Editing an antibody against a Flavobacteriales transcriptional repressor

A cysteine in a loop, flanked by a leucine and an asparagine, is the most distinctive residue of this site on a transcriptional repressor from a Flavobacteriales bacterium. The binder is an antibody Fv. All structures and binding outcomes here are computed rather than measured.

Target sequence: MSLAKEILKSNGLKLTENRRVILNQFISTEYALSYSDINSMIKRKLDKVTVYRTLKSFEESGIIHEVVDGGSQVKYALCNSNSCSSEHHNDTHIHFKCNDCEKTYCIDDIMIPRIKLPSQFQQESQSVFIQGKCEKCKTAI

Starting antibody: VH: EVKLEESGGGLVQPGGSLKLSCAASGFIFRNIIISWVRQTPDKRLELVAATLEKIEINYYPDSVKGRFTISRDRAKNTLYLQMSSLKSEDTAMYYCTRASPNGGSALYYWGQGTLVTVSA VL: DIVMTQSQKFMSTSVGDRVTVTCKASQNDIMAFAWYQQKPGQSPKGLIYSDDKRASGVPDRFIGSGSGTDFTLTISNVQSGDLAEYFCQQSDVDPITFGAGTKLELK

Co-folded model of the target and the binder:
């Protein structure tokens, strides 16, 4: 029984080959993935509608979340077990974008500083977006 | 650099229990699959456990399901394999392995192994 | 389970030769395939992943290829340091499974 099968079952989704193939890309990749990334990584030819529907179902089930990094494409990353749900929208995320390779990482287990807002503003969510060089690019020649 | 160091192997009687450790350095357990692979005396390799820490999902093949359990200590960056109801066919060298972040499911990084012998 | 068959248990070769290790899967359309090297007294080491991509530090003379059910590892210009056991692995269908190994020996 694969990790993909376990993830799908625990999130109420039936195992299909399309779901397994697409989910495996997220399981094996440490950075956020766009549609273009997924399409280039999979050997099986899947049409665009199938990929988008699958990504949408994963997002709605709390398996993946949208990552906004200022790039031209929407990227997605796996949720950890404690932060994403179909109804949970107040999560705090740290995202790190490498300026050299343009890969974006979801960084867990770092405390985000509490920010005091003036009383006329109500916070609904918070994201921390950091840019710099990733491990590979800071040591590349 | 990535390093994996297994420990906790030894001689145990059938029906006994043993806890293996895999201490990791050079990376943090995150979006990375960590696996336990064993090599039996006839040199056969088999997966016995896999985990993806970020989402706390574990996989066990049927041959060990219900008898082996992965756990972890994030403060020590250490993965454990708890083995119970051990059988003679569990005698093997146990390796902790890690996939490359960009290499799919290939098991690029292997520890040195820890020997488990199950014998009366 | 997918059975991975390495039909040759042993292969004899000489330094400078070209050798091909074969592996056959019991099922078609395996999408992820890998090769491992294990030298005497050492743990396995990844050589090839995703059918034909070399792991970091693996020389160009190690070439993975194949598709469907038939996969090969070709070692050109064999060196004495290549004397090892070679294992194939599929990681597409659960559980992941390995071949029984092919031991490369000098004549």
């Amino acid at each position: 029984m694969s990790l993909a099968k376990e993830i799908l079952k625990s999130n109420g989704l039936k195992l299909t080959e399309n779901r397994r193939v697409i989910l495996n890309q997220f399981i094996s990749t440490e950075y956020a993935l766009s549609y273009s990334d997924i399409n280039s990584m999979i050997k099986r030819k899947l049409d665009k509608v199938t990929v988008y529907r699958t990504l949408k179902s994963f997002e709605e089930s709390g398996i993946i979340h949208e990552v906004v990094d200022g790039g031209s494409q929407v990227k997605y990353a796996l949720c950890n077990s404690n932060s994403c749900s179909s109804e949970h929208h107040n999560d705090t995320h740290i995202h790190f974008k490498c300026n050299d390779c343009e890969k974006t990482y979801c960084i867990d287990d770092i405390m985000i500083p509490r920010i005091k807002l003036p009383s006329q503003f109500q916070q609904e969510s918070q994201s921390v977006f950091i840019q710099g060089k990733c491990e590979k690019c800071k040591t590349a020649i | 650099e990535v390093k994996l160091e297994e420990s906790g192997g030894g001689l145990v009687q059938p029906g006994g229990s043993l806890k293996l450790s895999c201490a990791a350095s050079g990376f943090i357990f995150r979006n990375i699959i960590i696996s336990w692979v064993r090599q039996t005396p006839d040199k056969r390799l088999e997966l016995v456990a896999a985990t993806l820490e970020k989402i706390e999902i574990n996989y066990y093949p049927d041959s060990v399901k219900g008898r082996f359990t992965i756990s972890r200590d994030r403060a020590k960056n250490t993965l454990y394999l708890q083995m119970s109801s051990l059988k003679s066919e569990d005698t093997a060298m146990y390796y902790c392995t890690r996939a490359s972040p960009n290499g799919g499911s290939a098991l690029y990084y292997w520890g040195q192994g820890t020997l488990v012998t199950v014998s009366a | 389970d997918i059975v991975m068959t390495q039909s040759q248990k042993f292969m004899s070769t000489s330094v400078g030769d070209r050798v091909t290790v074969t592996c056959k899967a019991s099922q078609n359309d395996i999408m992820a395939f890998a090769w491992y090297q294990q030298k005497p007294g050492q743990s396995p080491k990844g050589l090839i992943y995703s059918d034909d991509k070399r792991a970091s530090g693996v020389p160009d003379r190690f070439i993975g290829s194949g598709s469907g059910t038939d996969f090969t590892l070709t070692i050109s210009n064999v060196q004495s340091g290549d004397l090892a056991e070679y294992f194939c692995q599929q990681s597409d269908v659960d559980p992941i499974t390995f071949g029984a190994g092919t031991k490369l020996e000098l004549k």

Numbering runs sequentially along each chain, not by an antibody scheme. Each mutant is made from the running best and compared with it. At first that is the starting antibody, which has no reliable placement on the target.

1. The mutant with heavy P101D in CDR-H3 and light D51Q in CDR-L2 has diminished predicted binding. A rigid proline becomes an acid, and an acid becomes a neutral amide. Neither antibody docks convincingly, so contacts cannot explain the loss, and both edits are dropped.

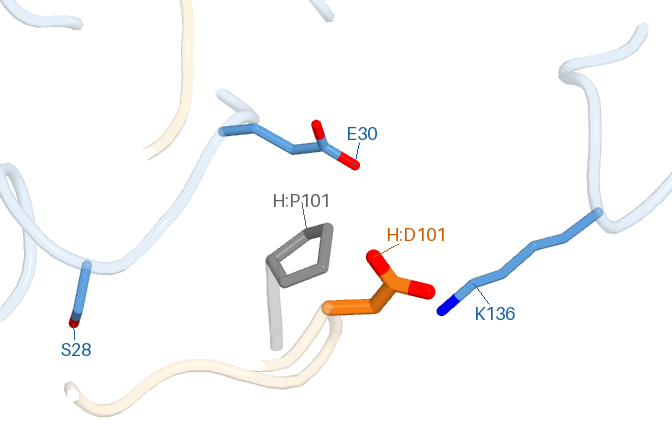
Heavy P101D, with the old side chain gray, the new one orange, and target Ser28, Glu30 and Lys136 blue. Dashes in these pictures mark polar contacts in a single prediction; some don't hold up in repeat predictions, and the text doesn't count them.

2. The change is heavy N31K in CDR-H1 with light D51A, and the modelled hold on the target is looser. Both edits make the antibody more positive, but its placement stays uncertain and neither can be blamed alone.

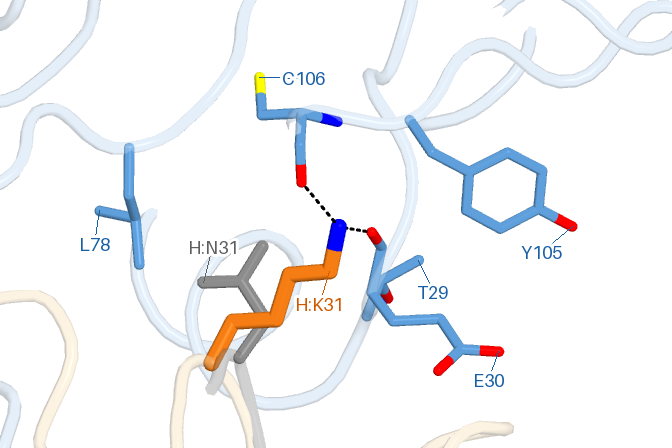
Heavy N31K, with target Thr29, Glu30, Leu78, Tyr105 and Cys106.

3. Heavy N31E is expected to weaken binding. This single edit puts a negative charge in place of the CDR-H1 asparagine. No trustworthy structure shows why it hurts, and heavy Asn31 stays.

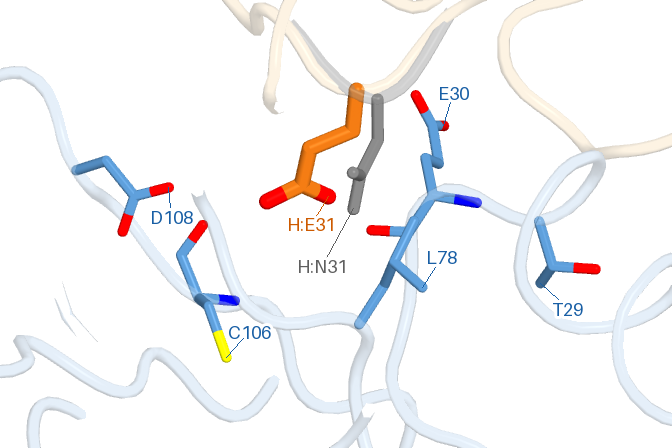
Heavy N31E, with target Thr29, Glu30, Leu78, Cys106 and Asp108.

4. In silico, heavy A50I with light D94Q should lower affinity. The first adds branched bulk to CDR-H2, and the second removes a charge from CDR-L3. The complex remains too uncertain to suggest a cause.

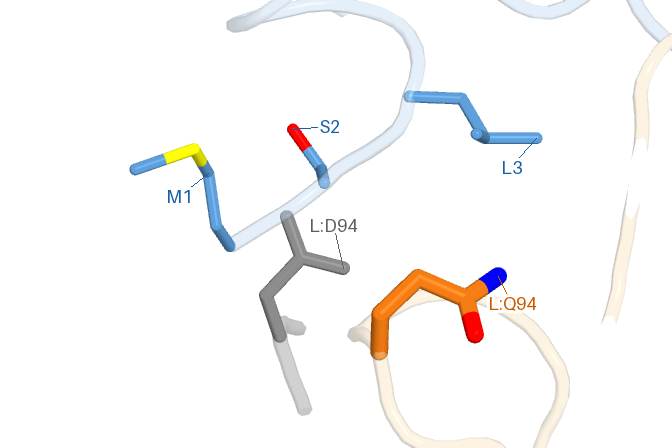
Light D94Q, with target Met1, Ser2 and Leu3.

5. For the mutant carrying heavy K54E and heavy N102Y, computed binding is diminished. Reversing a CDR-H2 charge and adding an aromatic ring to CDR-H3 yields no dependable contacts to interpret.

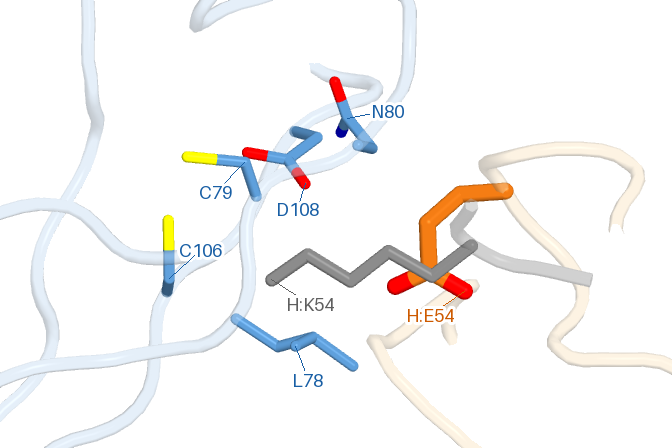
Heavy K54E, with target Leu78, Cys79, Asn80 and Asp108.

6. The change is heavy I32R, and the predicted hold is looser. A hydrophobic CDR-H1 side chain becomes long and charged, again without a settled binding mode to explain the result. The starting antibody is still the running best.

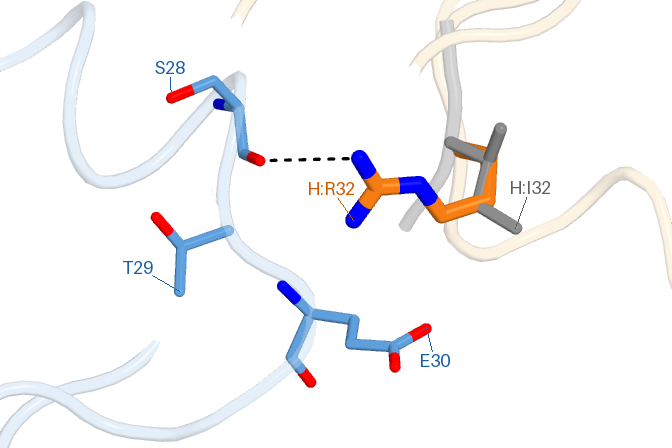
Heavy I32R, with target Ser28, Thr29 and Glu30.

7. Heavy I55R is expected to improve binding. The antibody now has a credible placement, in which this CDR-H2 arginine lies against target Ile7 and Leu78 and hydrogen-bonds to the backbone of target Cys79. Arginine probably suits the spot because its stem can cover hydrophobic residues while its tip donates hydrogen bonds, which an isoleucine side chain cannot do. The edit is carried forward.

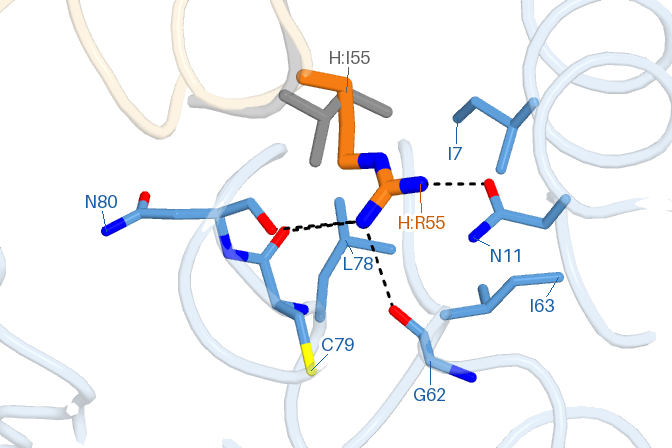
Heavy I55R, with target Ile7, Asn11, Leu78, Cys79 and Asn80.

8. In silico, heavy N102D with light A32Y should raise affinity. Heavy Asn102 only grazes target Tyr31, Lys103 and Lys136, whereas the aspartate forms salt bridges with both lysines. In CDR-L1, light Ala32 just brushes target Lys43, while the longer tyrosine hydrogen-bonds to target Gln25. Both edits turn a marginal contact into a polar one, but this mutant cannot show which matters. Both join the running best.

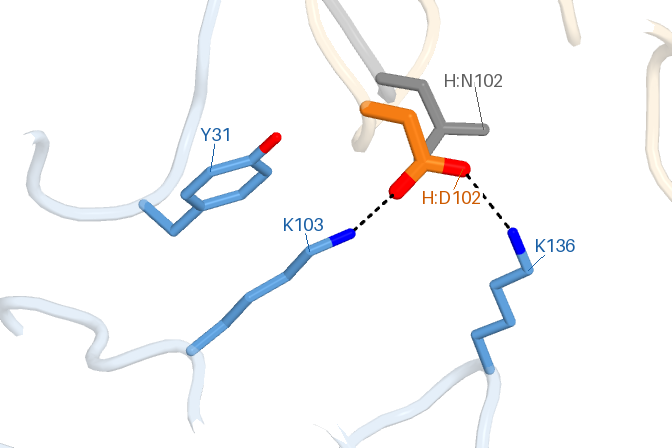
Heavy N102D, with target Tyr31, Lys103 and Lys136.

9. The mutant with heavy R55G and heavy S105N has greatly diminished predicted binding. In the running best, heavy Arg55 covers target Ile7 and Leu78 and hydrogen-bonds to target Asn11 and the backbones of Cys79 and Asn80. Heavy Ser105, in CDR-H3, hardly reaches target Ser28. The mutant loses its reliable placement altogether. Removing the arginine is the likelier cause, since its arrival established that placement. Neither edit is kept.

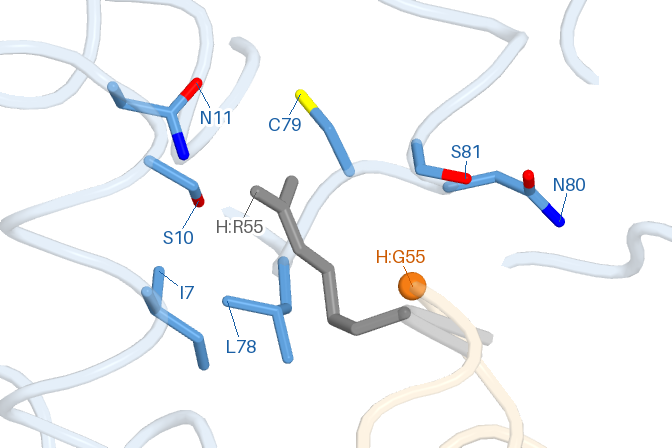
Heavy R55G, with target Ile7, Asn11, Leu78, Cys79 and Asn80.

10. The change is heavy E56D with heavy G104Q, and the modelled hold is about as tight as before. Heavy Glu56 in CDR-H2 rests on target Ser81 and hydrogen-bonds to it, but the shorter aspartate scarcely reaches it. In CDR-H3, the backbone hydrogen bond from heavy Gly104 to target Ser28 gives way to faint contact with target Ser28 and Met41. A new hydrogen bond from the light Asp29 backbone to target Arg44 may compensate. The running best stands.

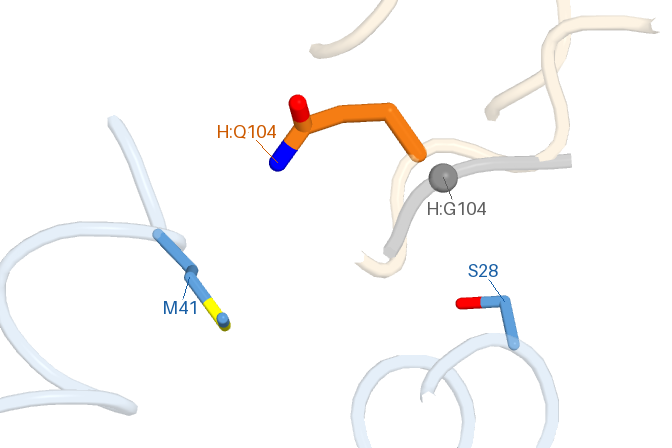
Heavy G104Q, with target Ser28 and Met41.

11. Heavy K54L with light M31G is expected to leave binding much as it is. Leucine keeps the lysine's packing along target Leu78, Cys79 and Asn80 and its backbone pairing with Ser81. It loses a hydrogen bond to the target Leu78 backbone and a salt bridge to target Asp108, which heavy Arg30 takes over. In CDR-L1, glycine gives up the methionine's packing against target Val21, Ile42 and Lys43. Light Asp94 also loses contacts, while heavy Asn31 engages target Glu30. These shifts seem to balance, and neither edit is kept.

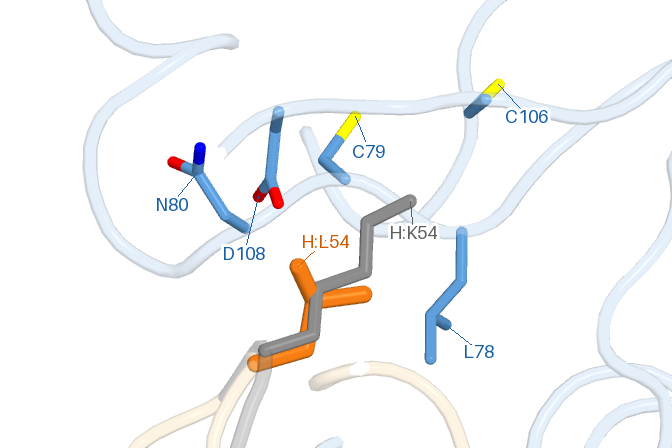
Heavy K54L, with target Leu78, Cys79, Asn80 and Asp108.

12. In silico, light Y49F should not appreciably alter affinity. This framework tyrosine only skims target Lys136, and phenylalanine makes no lasting contact. The hydroxyl appears to contribute little, and the running best is unchanged.

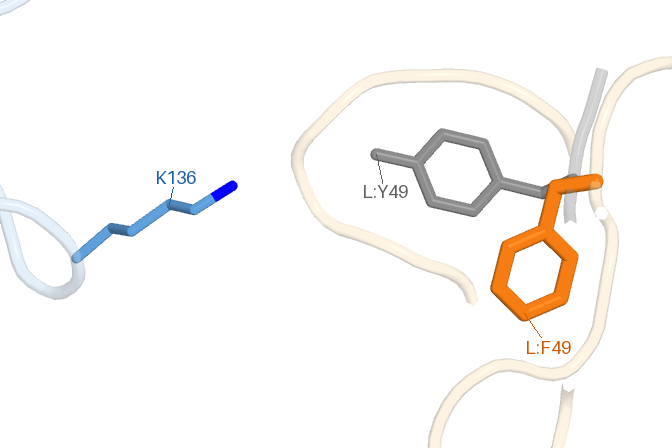
Light Y49F, with target Lys136.

13. In the mutant with heavy D102H and heavy G103Y, predicted binding is roughly preserved. Histidine loses the salt bridges to target Lys103 and Lys136 and merely brushes target Tyr31. Heavy Gly103 grazes target Ser28 and Thr29, while its replacement finds no steady partner, and heavy Gly104 loses its bond to target Ser28. In exchange, heavy Ile28 and Asn31 hydrogen-bond to target Glu30, and heavy Arg30 pairs with target Asp108. The bridges to the lysines therefore look replaceable, though the edits are not adopted.

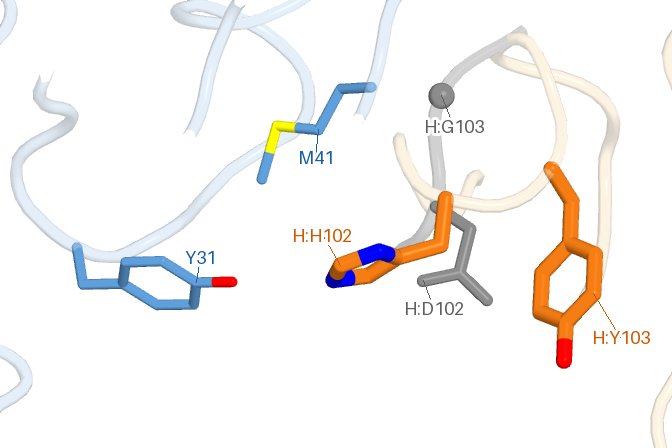
Heavy D102H and G103Y, with the old binder laid onto the new pose and target Tyr31 and Met41 drawn.

14. The change is heavy I57V with light I30Y, and the computed hold is tighter. In CDR-H2, valine sits against target Leu3, Glu6 and Ile7 just as isoleucine does. In CDR-L1, light Ile30 has no stable contact, but tyrosine lies against target Arg44, a common pairing for an aromatic ring. Light Met31 trades packing on target Lys43 for a backbone hydrogen bond, light Tyr32 meets target Met41, and light Asp94 gains a bond to target Ser2. Light Asp92 loses its salt bridge to target Arg20. The contacts point toward the tyrosine, but no mutant isolates it. Both edits are carried forward.

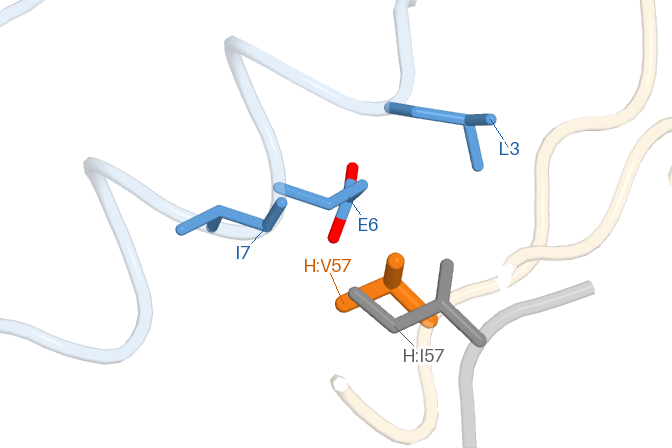
Heavy I57V, with target Leu3, Glu6 and Ile7.

15. Heavy P101S with light V93G is expected to improve binding. Heavy Pro101 simply rests against target Glu30. Serine keeps that contact and adds hydrogen bonds, including one between the backbones, plausibly because it has the amide hydrogen and hydroxyl that proline lacks. In CDR-L3, light Val93 hardly meets target Arg20, whereas the flexible glycine pairs with the backbone of target Met1. Light Tyr30 also reaches target Lys43, and the light Asp29 backbone bonds to target Arg20. There are possible costs: heavy Arg98 loses its salt bridge to target Glu30, and light Asp29 nears the like-charged target Glu17. Both edits enter the running best, sharing the credit.

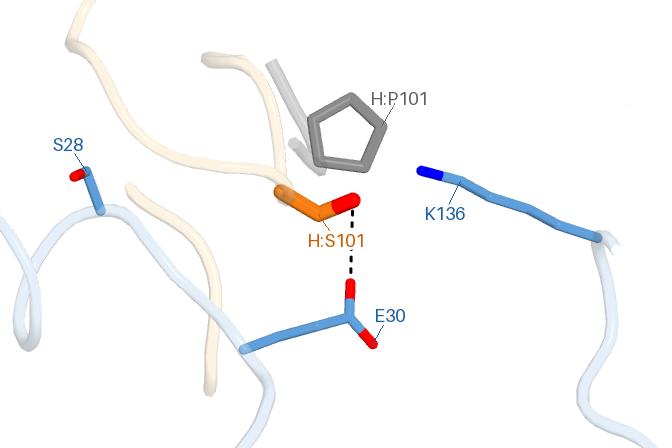
Heavy P101S, with target Ser28, Glu30 and Lys136.

16. In silico, heavy L52S with light P95G should lower affinity. Heavy Leu52 in CDR-H2 presses against target Ile27, while the small, polar serine meets target Leu3 instead. Light position 95 is marginal either way, but neighboring light Asp94 loses its packing against target Met1 and its bond to the target Ser2 backbone. Heavy Asp102 also releases target Lys103. Lost hydrophobic contact or a floppier CDR-L3 could be responsible, and new contacts from heavy Asn31 and light Tyr30 apparently fail to compensate. Both edits are dropped.

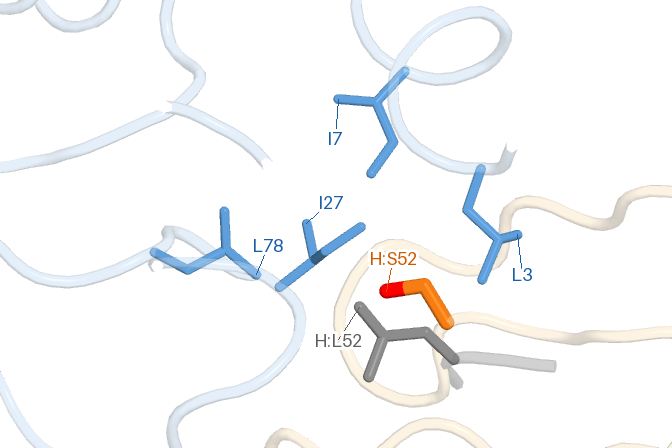
Heavy L52S, with target Leu3, Ile7, Ile27 and Leu78.

17. For the mutant with heavy N31K and heavy K54L, modelled binding is about preserved. The new lysine lies against target Glu30, which the asparagine only grazes. Leucine again keeps the packing and backbone pairing along target Leu78 to Ser81, but loses the hydrogen bond to Leu78 and the salt bridge to Asp108. Light Asp29 also loses its bond to target Arg20. A charge at heavy position 54 again seems dispensable, and the running best stays.

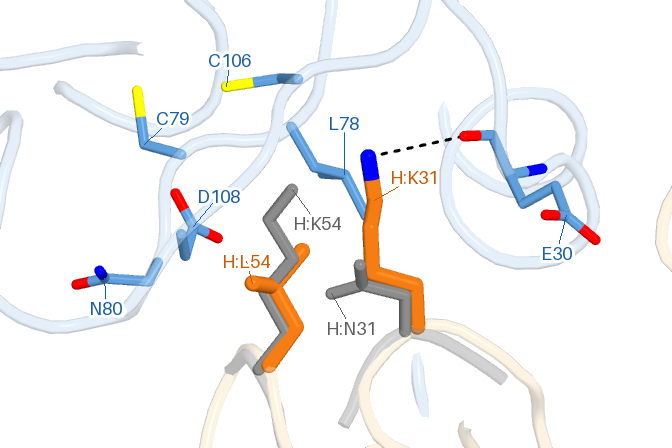
Heavy K54L and N31K, with target Glu30, Leu78, Cys79, Asn80 and Asp108.

The best design overall is mutant 15, carrying heavy I55R, I57V, P101S and N102D with light I30Y, A32Y and V93G. It is predicted to bind far better than the starting antibody, although confidence in its modelled interface is only moderate.

Final antibody: VH: EVKLEESGGGLVQPGGSLKLSCAASGFIFRNIIISWVRQTPDKRLELVAATLEKREVNYYPDSVKGRFTISRDRAKNTLYLQMSSLKSEDTAMYYCTRASSDGGSALYYWGQGTLVTVSA VL: DIVMTQSQKFMSTSVGDRVTVTCKASQNDYMYFAWYQQKPGQSPKGLIYSDDKRASGVPDRFIGSGSGTDFTLTISNVQSGDLAEYFCQQSDGDPITFGAGTKLELK

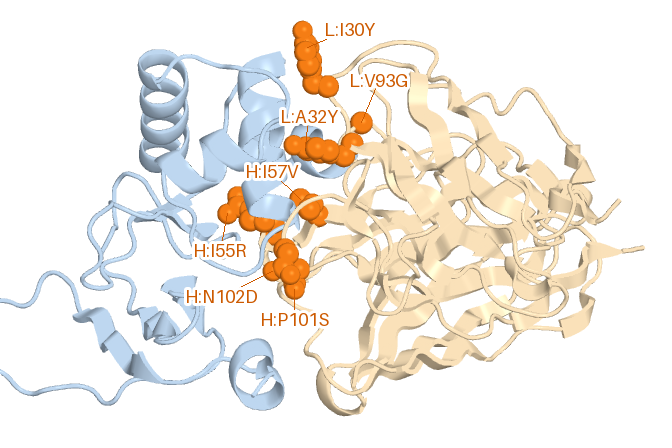
The final complex, with the target pale blue, the binder pale orange, and side chains that differ from the start as orange spheres.

Against this target, the predictions most clearly favor arginine at heavy 55, spanning target Ile7 and Leu78 and hydrogen-bonding to target Asn11 and the Cys79 loop. They also favor hydrophobic side chains at heavy 33, 52 and 57 over the patch formed by target Leu3, Ile7 and Ile27. With support only from paired edits, they favor serine at heavy 101 beside target Glu30, glycine at light 93 beside target Met1, and tyrosines at light 30 and 32 along target Met41 to Arg44.

Acids suit light 51 opposite target Lys43, light 94 at the target's amino terminus, and heavy 102 between target Lys103 and Lys136, although the charges at heavy 102 and 54 appear replaceable. The predictions argue most strongly against stripping heavy 55 to glycine. They also discourage glutamate at heavy 31 and arginine at heavy 32 in the starting antibody, and a small polar residue at heavy 52 combined with glycine at light 95.